A nanobody against a Burkholderiales helix-turn-helix protein

The starting nanobody lay with CDR2 against the target's first helix and a nearby loop, while CDR1 and CDR3 met a neighbouring acidic stretch. The target was a helix-turn-helix domain-containing protein from Burkholderiales, possibly just one domain of it. All structures and binding effects described here were inferred by computation, not observed.

Target sequence: MSASKPIVTSAIEAAGGPSVVARRLKVSVQAACFWRDGERLFPEKHGAELESACGGKYTRKDMWPDEWQTIWPELGEPEPVTQAGAL

Starting nanobody: QVQLVESGGGLVQAGGSLRLSCVVSGSVSNVILLGWYRQAPGKQRELVAAITRHDVTWYVDSVKGRFTISKDNAKKTVYLQMNSLKPEDTADYFCNLRELGPITLNVWGQGTQVTVSS

Modelled complex:
Amino acid sequence: MSASKPIVTSAIEAAGGPSVVARRLKVSVQAACFWRDGERLFPEKHGAELESACGGKYTRKDMWPDEWQTIWPELGEPEPVTQAGAL
Amino acid sequence: QVQLVESGGGLVQAGGSLRLSCVVSGSVSNVILLGWYRQAPGKQRELVAAITRHDVTWYVDSVKGRFTISKDNAKKTVYLQMNSLKPEDTADYFCNLRELGPITLNVWGQGTQVTVSS
Repeated sequence: MSASKPIVTSAIEAAGGPSVVARRLKVSVQAACFWRDGERLFPEKHGAELESACGGKYTRKDMWPDEWQTIWPELGEPEPVTQAGAL
Repeated sequence: QVQLVESGGGLVQAGGSLRLSCVVSGSVSNVILLGWYRQAPGKQRELVAAITRHDVTWYVDSVKGRFTISKDNAKKTVYLQMNSLKPEDTADYFCNLRELGPITLNVWGQGTQVTVSS
């Protein structure tokens, strides 16, 4: 499954660049640079942390618009409405 | 129903310029990405330029410094300014819209042909 290159690039820059992403994700700066430049596929396992690193400016749904429902089905479920909570 | 209509293609000399337009019609709600793709005969369709929901632009390396993507939200229009055109830029150019919702939509225009002569 392939993340959107424009969105991953934008998320890395919004997070503060490859050096910041590398520290936050505990990966090499080279790996973060490859993702920023679109030369290496951004893995799903880092999706939630990159989303957090950019303050939610770009989400996992943005990064995997065709696959997020398969990868994270819980993101598509609405919070259940309860009698106490709905009124 | 979302529709995309491209215009502005044509024949141009190498070194020339063209501006492509893509008008978005219909109801849109959660557009995450607007982009221009191109496809030359015998090649796969490639992403050329994109603009994110936060107005951040992305370009494929072969067009950096020559092409500019922009949008006008009031006119619901996306533009691709193509300068310093090369014969290698000859392709059918397609506007694309990605919308998130209960069903994720991936909408394509009909395309507009750009031909760059030597």

Numbering is sequential along each chain, not by an antibody scheme. Every replacement was in the nanobody, and each step was made on, and compared with, the best design so far, the incumbent.

The first step, L33E, replaced a CDR1 leucine that rested on target Pro6. Computed binding went down. The variant had no reliable placement; in this setting, the glutamate perhaps failed to make up for a lost nonpolar contact.

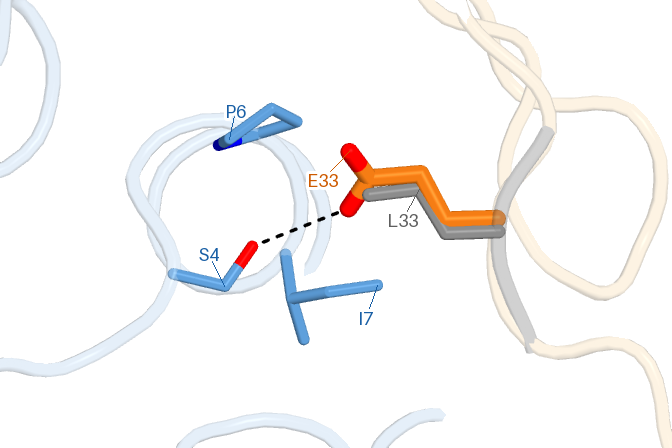
L33E near target Ser4, Pro6 and Ile7, with the old side chain gray, the new one orange and target residues blue. Dashes in these pictures mark polar contacts in a single prediction; the description keeps to bonds found in a majority of the models.

R53Y exchanged the CDR2 arginine that formed a salt bridge with target Asp62. Computed binding went down sharply, and the docking became uncertain. A broad, rigid ring may have fitted poorly where a flexible chain had been.

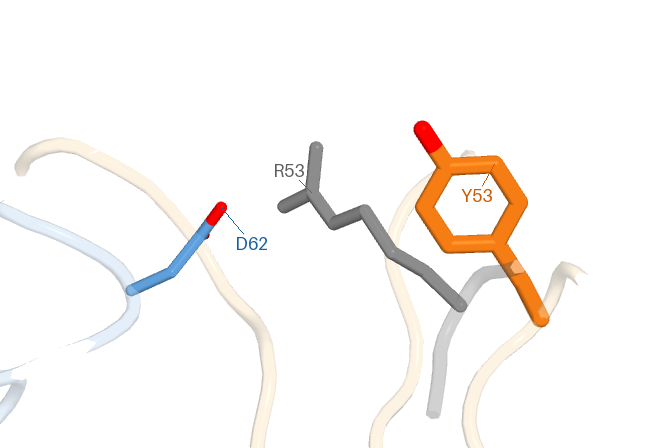
R53Y beside target Asp62, overlaid on the earlier pose.

R53L+R98G changed that same arginine and another in CDR3, which touched target Pro65 and paired with target Asp66. The result was a large drop in computed binding, with no dependable pose. Both salt bridges had been removed together, so their importance could not be separated.

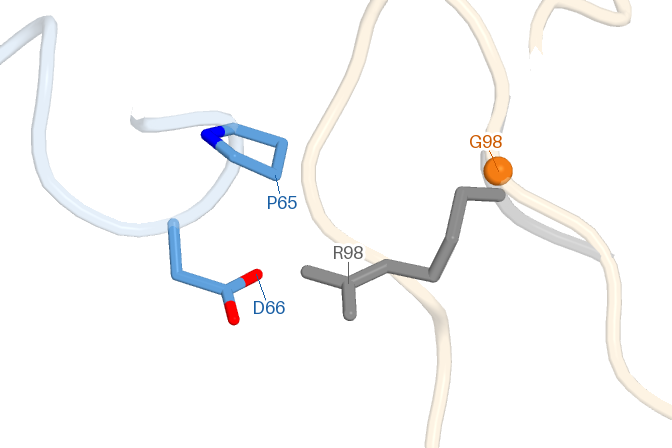
R98G near target Pro65 and Asp66, overlaid on the earlier pose.

L33N+R98W altered the leucine on target Pro6 and the arginine paired with target Asp66. Computed binding fell steeply. The model could not settle the complex; tryptophan cannot supply arginine's charge, though the asparagine may also have contributed.

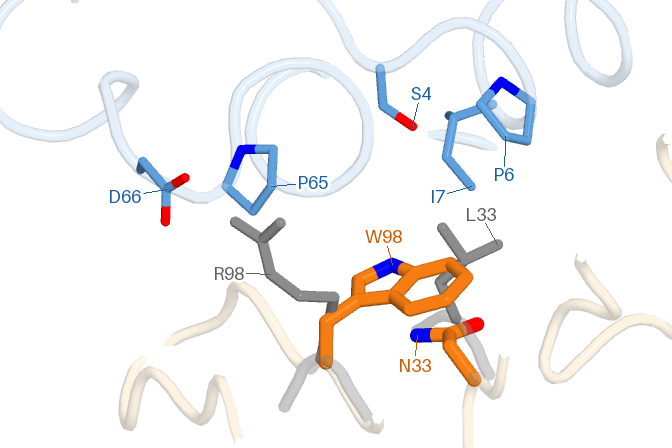
L33N+R98W near target Pro6, Pro65 and Asp66, overlaid on the earlier pose.

Next came I32D+L100R. Ile32 in CDR1 had touched target Asp62 and Pro65, and Leu100 in CDR3 target Lys61 and Pro65. Computed binding went far down, leaving no trustworthy contacts. Plausibly, each new charge sat near a like one, and the proline lost its nonpolar cover.

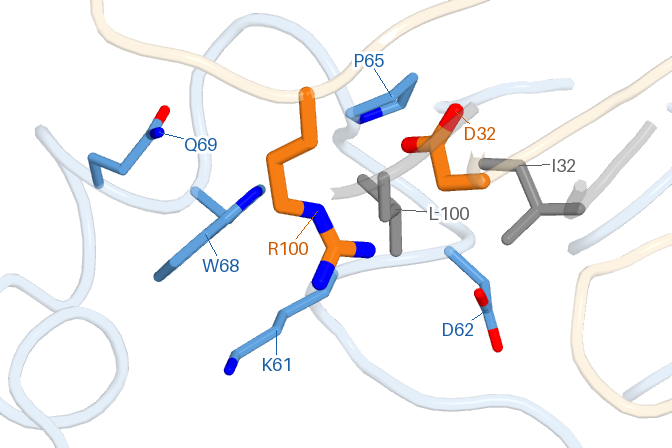
I32D+L100R around target Lys61, Asp62 and Pro65.

H54Y+L100I changed that leucine along with a CDR2 histidine, which hydrogen-bonded to the backbone of target Lys57 and lay against target Lys57 and Tyr58. Computed binding declined, and the placement was doubtful. Tyrosine may have been too long to keep the bond, or isoleucine may have branched in the wrong place.

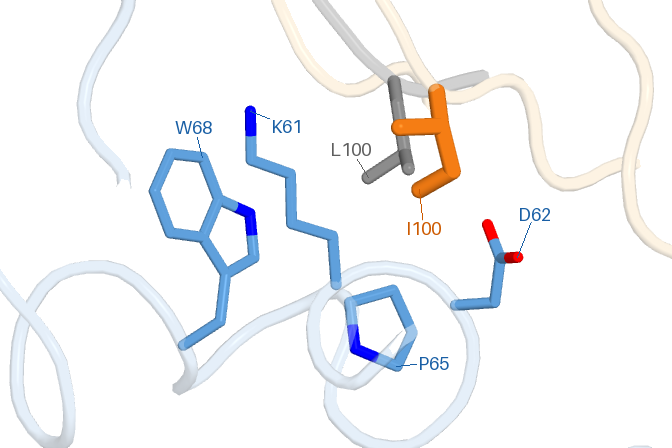
L100I near target Lys61, Asp62, Pro65 and Trp68.

T52V swapped a hydroxyl for a methyl in CDR2, where the threonine touched target Ile7 and Tyr58 and hydrogen-bonded to the latter. Computed binding went up, making this the incumbent. Val52 sat against target Pro6 and Ile7, a nonpolar patch that probably suited it better. Target Tyr58 found a new hydrogen-bond partner in the backbone of the nanobody's Arg53, although its Ala50 and Val56 loosened their contacts.

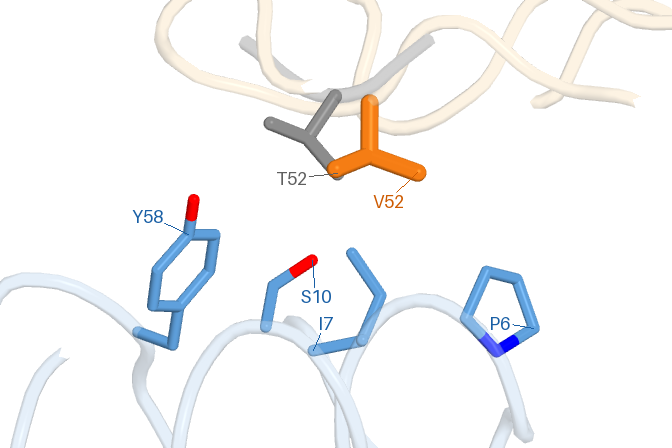
T52V among target Pro6, Ile7, Ser10 and Tyr58.

In V28T+V56P, the first valine, in CDR1, had no persistent target contact, and the second, in CDR2, only grazed target Ser10 and Tyr58. Computed binding rose, and both replacements were kept. The new residues touched no more than the old, but the nanobody's Ala50 regained target Pro6 and its Val52 reached target Tyr58. Proline may have steadied the loop, though neither replacement was tested alone.

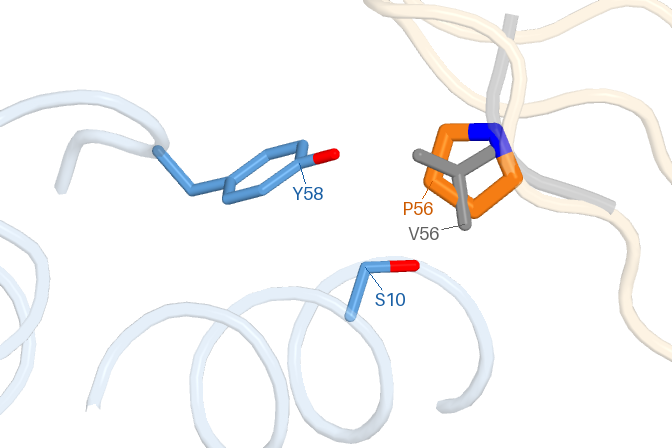
V56P beside target Ser10 and Tyr58.

P56L then replaced that proline, with its light touch on target Ser10 and Tyr58. Down went computed binding, by a wide margin. Leu56 did press against target Tyr58, but the nanobody's Ala50 lost target Pro6 and its Ile32 lost target Ile7. The larger side chain, or freer backbone, presumably shifted the fit.

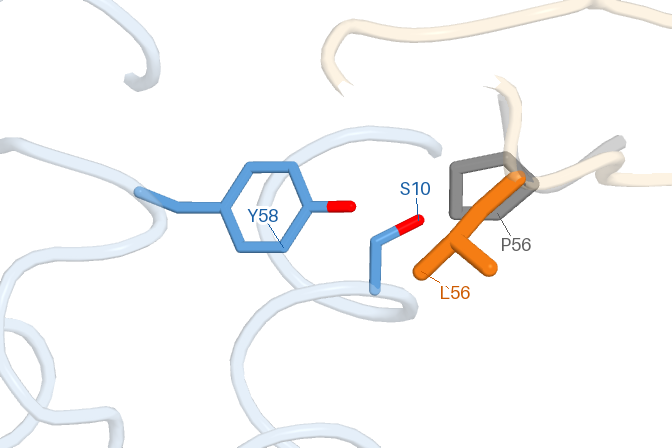
P56L beside target Ser10 and Tyr58.

I32T+L100E changed two residues that now shared target Asp62 and Pro65, with Ile32 also reaching target Ile7 and Leu100 target Lys61. Computed binding dropped heavily. No clear pose emerged; polar groups were probably poor neighbours for the proline, and glutamate may have been repelled by the aspartate.

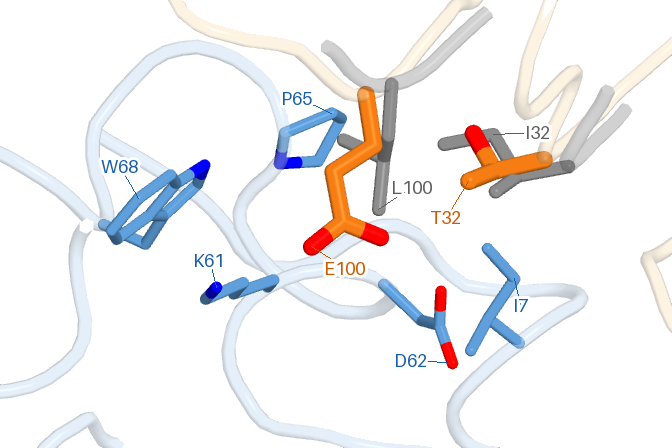
I32T+L100E around target Ile7, Lys61, Asp62 and Pro65.

R98L+L100F stayed within CDR3, at the arginine bridging to target Asp66 and the leucine over target Lys61, Asp62 and Pro65. Computed binding went down a long way, and the orientation was unresolved. Extra nonpolar surface apparently did not compensate for the lost charge pair, and the ring may itself have been too bulky.

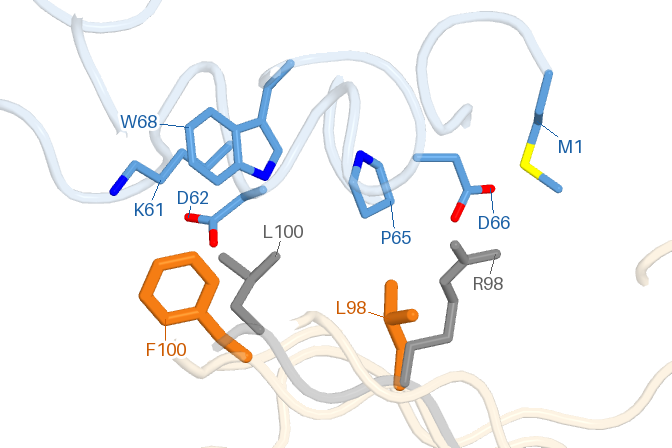
R98L+L100F near target Lys61, Pro65 and Asp66, overlaid on the earlier pose.

A50Y+W58M involved two CDR2 residues flanking target Pro6, the tryptophan also touching target Thr9. There was a steep fall in computed binding and no convincing complex. Tyrosine could have crowded the proline, while methionine gave up a flat aromatic face of the kind prolines often favor.

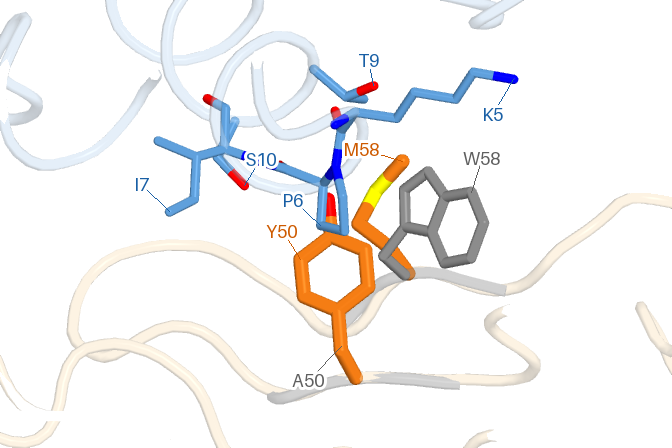
A50Y+W58M around target Pro6 and Thr9, overlaid on the earlier pose.

L33E+L34R revisited the leucine on target Pro6, together with a neighbour that made no lasting target contact. Computed binding went up, and the pair entered the incumbent. Glu33 hydrogen-bonded to target Ser4, while Arg34 stayed out of the interface. The nanobody's Trp58 gained target Lys5, though its Ile32 left target Ile7 and its Val52 left target Tyr58. Since L33E alone had lowered computed binding in the starting design, the difference presumably came from Arg34, the intervening replacements, or both.

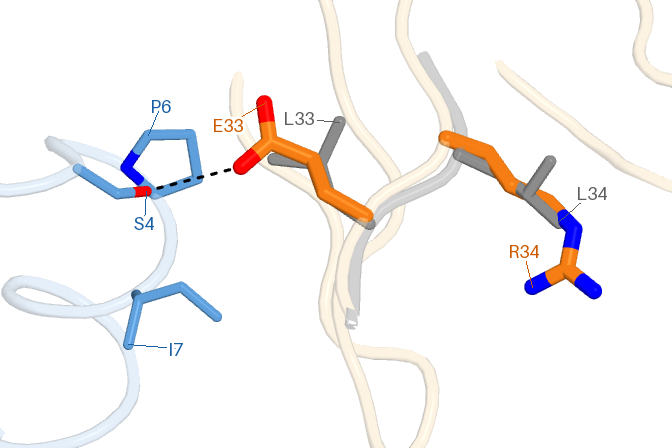
L33E+L34R near target Ser4, Pro6 and Ile7.

V52I+R98E enlarged the valine on target Pro6 and Ile7 and reversed the charge facing target Asp66. Computed binding sank sharply, with the pose left in doubt. Repulsion between carboxylates was the likelier cause, although isoleucine may also have overfilled its site.

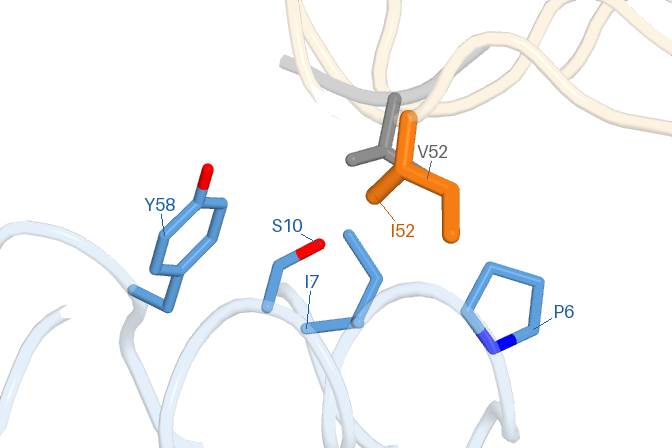
V52I near target Pro6, Ile7 and Tyr58, overlaid on the earlier pose.

R53G+P102F followed. Arg53 had lain against target Asp62, salt-bridged to it and bonded through its backbone to target Tyr58; the backbone of Pro102, in CDR3, had bonded to target Gln69. Computed binding went down greatly, and no placement was credible. Glycine removed all side-chain contact, and either replacement could have loosened its loop.

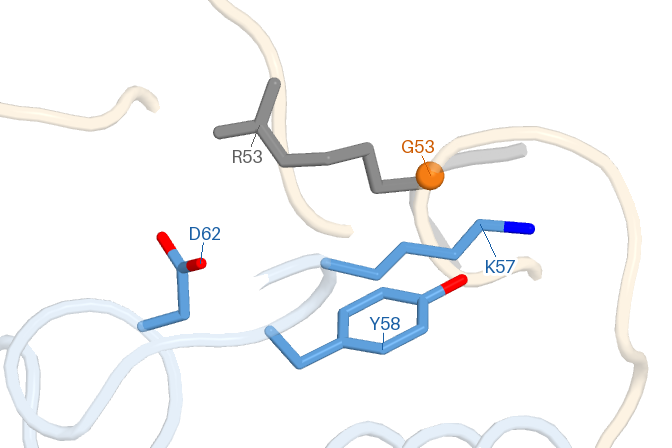
R53G near target Lys57, Tyr58 and Asp62.

R53L, now alone, replaced the same arginine at target Asp62 and Tyr58. Computed binding held about level, and the incumbent stayed. Leu53 kept the backbone bond and leaned on both residues, while the nanobody's Ile32 recovered target Ile7. Packing could apparently stand in for this salt bridge. That points toward R98G as the trouble in the earlier pair, although the background had since changed.

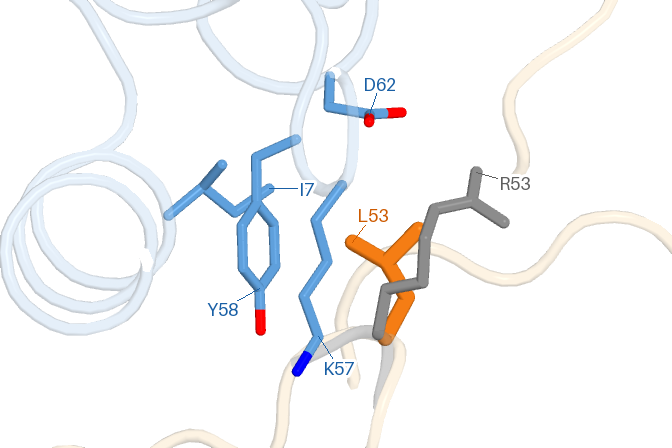
R53L among target Ile7, Lys57, Tyr58 and Asp62.

L100Y+P102Y replaced the leucine on target Lys61 and Pro65 and the proline bonded to target Gln69. Computed binding went down substantially. Tyr100 hydrogen-bonded to target Lys61, and Tyr102 kept the backbone bond while reaching target Glu77, Pro78 and Glu79. However, the nanobody's Tyr100 and Ile32 both lacked contact with target Pro65, which may have mattered more than the additions.

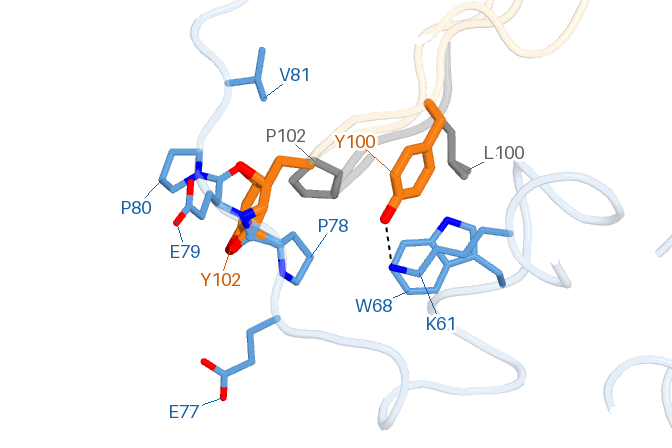
L100Y+P102Y near target Lys61, Glu77, Pro78 and Glu79, with the old nanobody overlaid on the new pose.

The best design carried V28T+L33E+L34R+T52V+V56P. Its computed binding was far above that of the start, though the predicted interface was only moderately confident.

Final nanobody: QVQLVESGGGLVQAGGSLRLSCVVSGSTSNVIERGWYRQAPGKQRELVAAIVRHDPTWYVDSVKGRFTISKDNAKKTVYLQMNSLKPEDTADYFCNLRELGPITLNVWGQGTQVTVSS

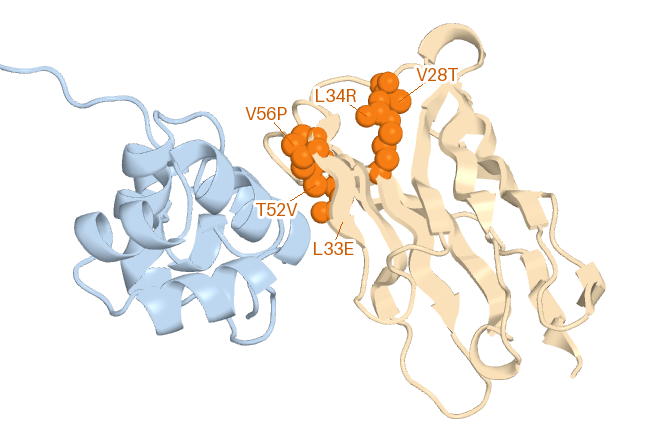
The final complex, with the target pale blue, the nanobody pale orange and the changed side chains as orange spheres.

The predictions favor a close nonpolar fit around two target prolines. Target Pro6 was held by the nanobody's Leu47, Ala50, Val52 and Trp58, and target Pro65 by its Ile32, Leu100 and Thr104. Valine was preferred to threonine at nanobody position 52, and proline to leucine at 56. Around these contacts, the favored arrangement had Arg98 paired with target Asp66, His54 bonded to the backbone of target Lys57, and Glu33, accompanied by Arg34, reaching target Ser4. Position 53 accepted arginine or leucine against target Asp62, but not tyrosine.

The predictions argue against giving up the positive charge at nanobody position 98, putting polar or aromatic residues at 100 or polar ones at 32, and crowding position 50. These cautions all rest on paired replacements, so each is provisional. The nanobody's framework Asp61 also lay near target Glu39, a like-charge approach that remained untested.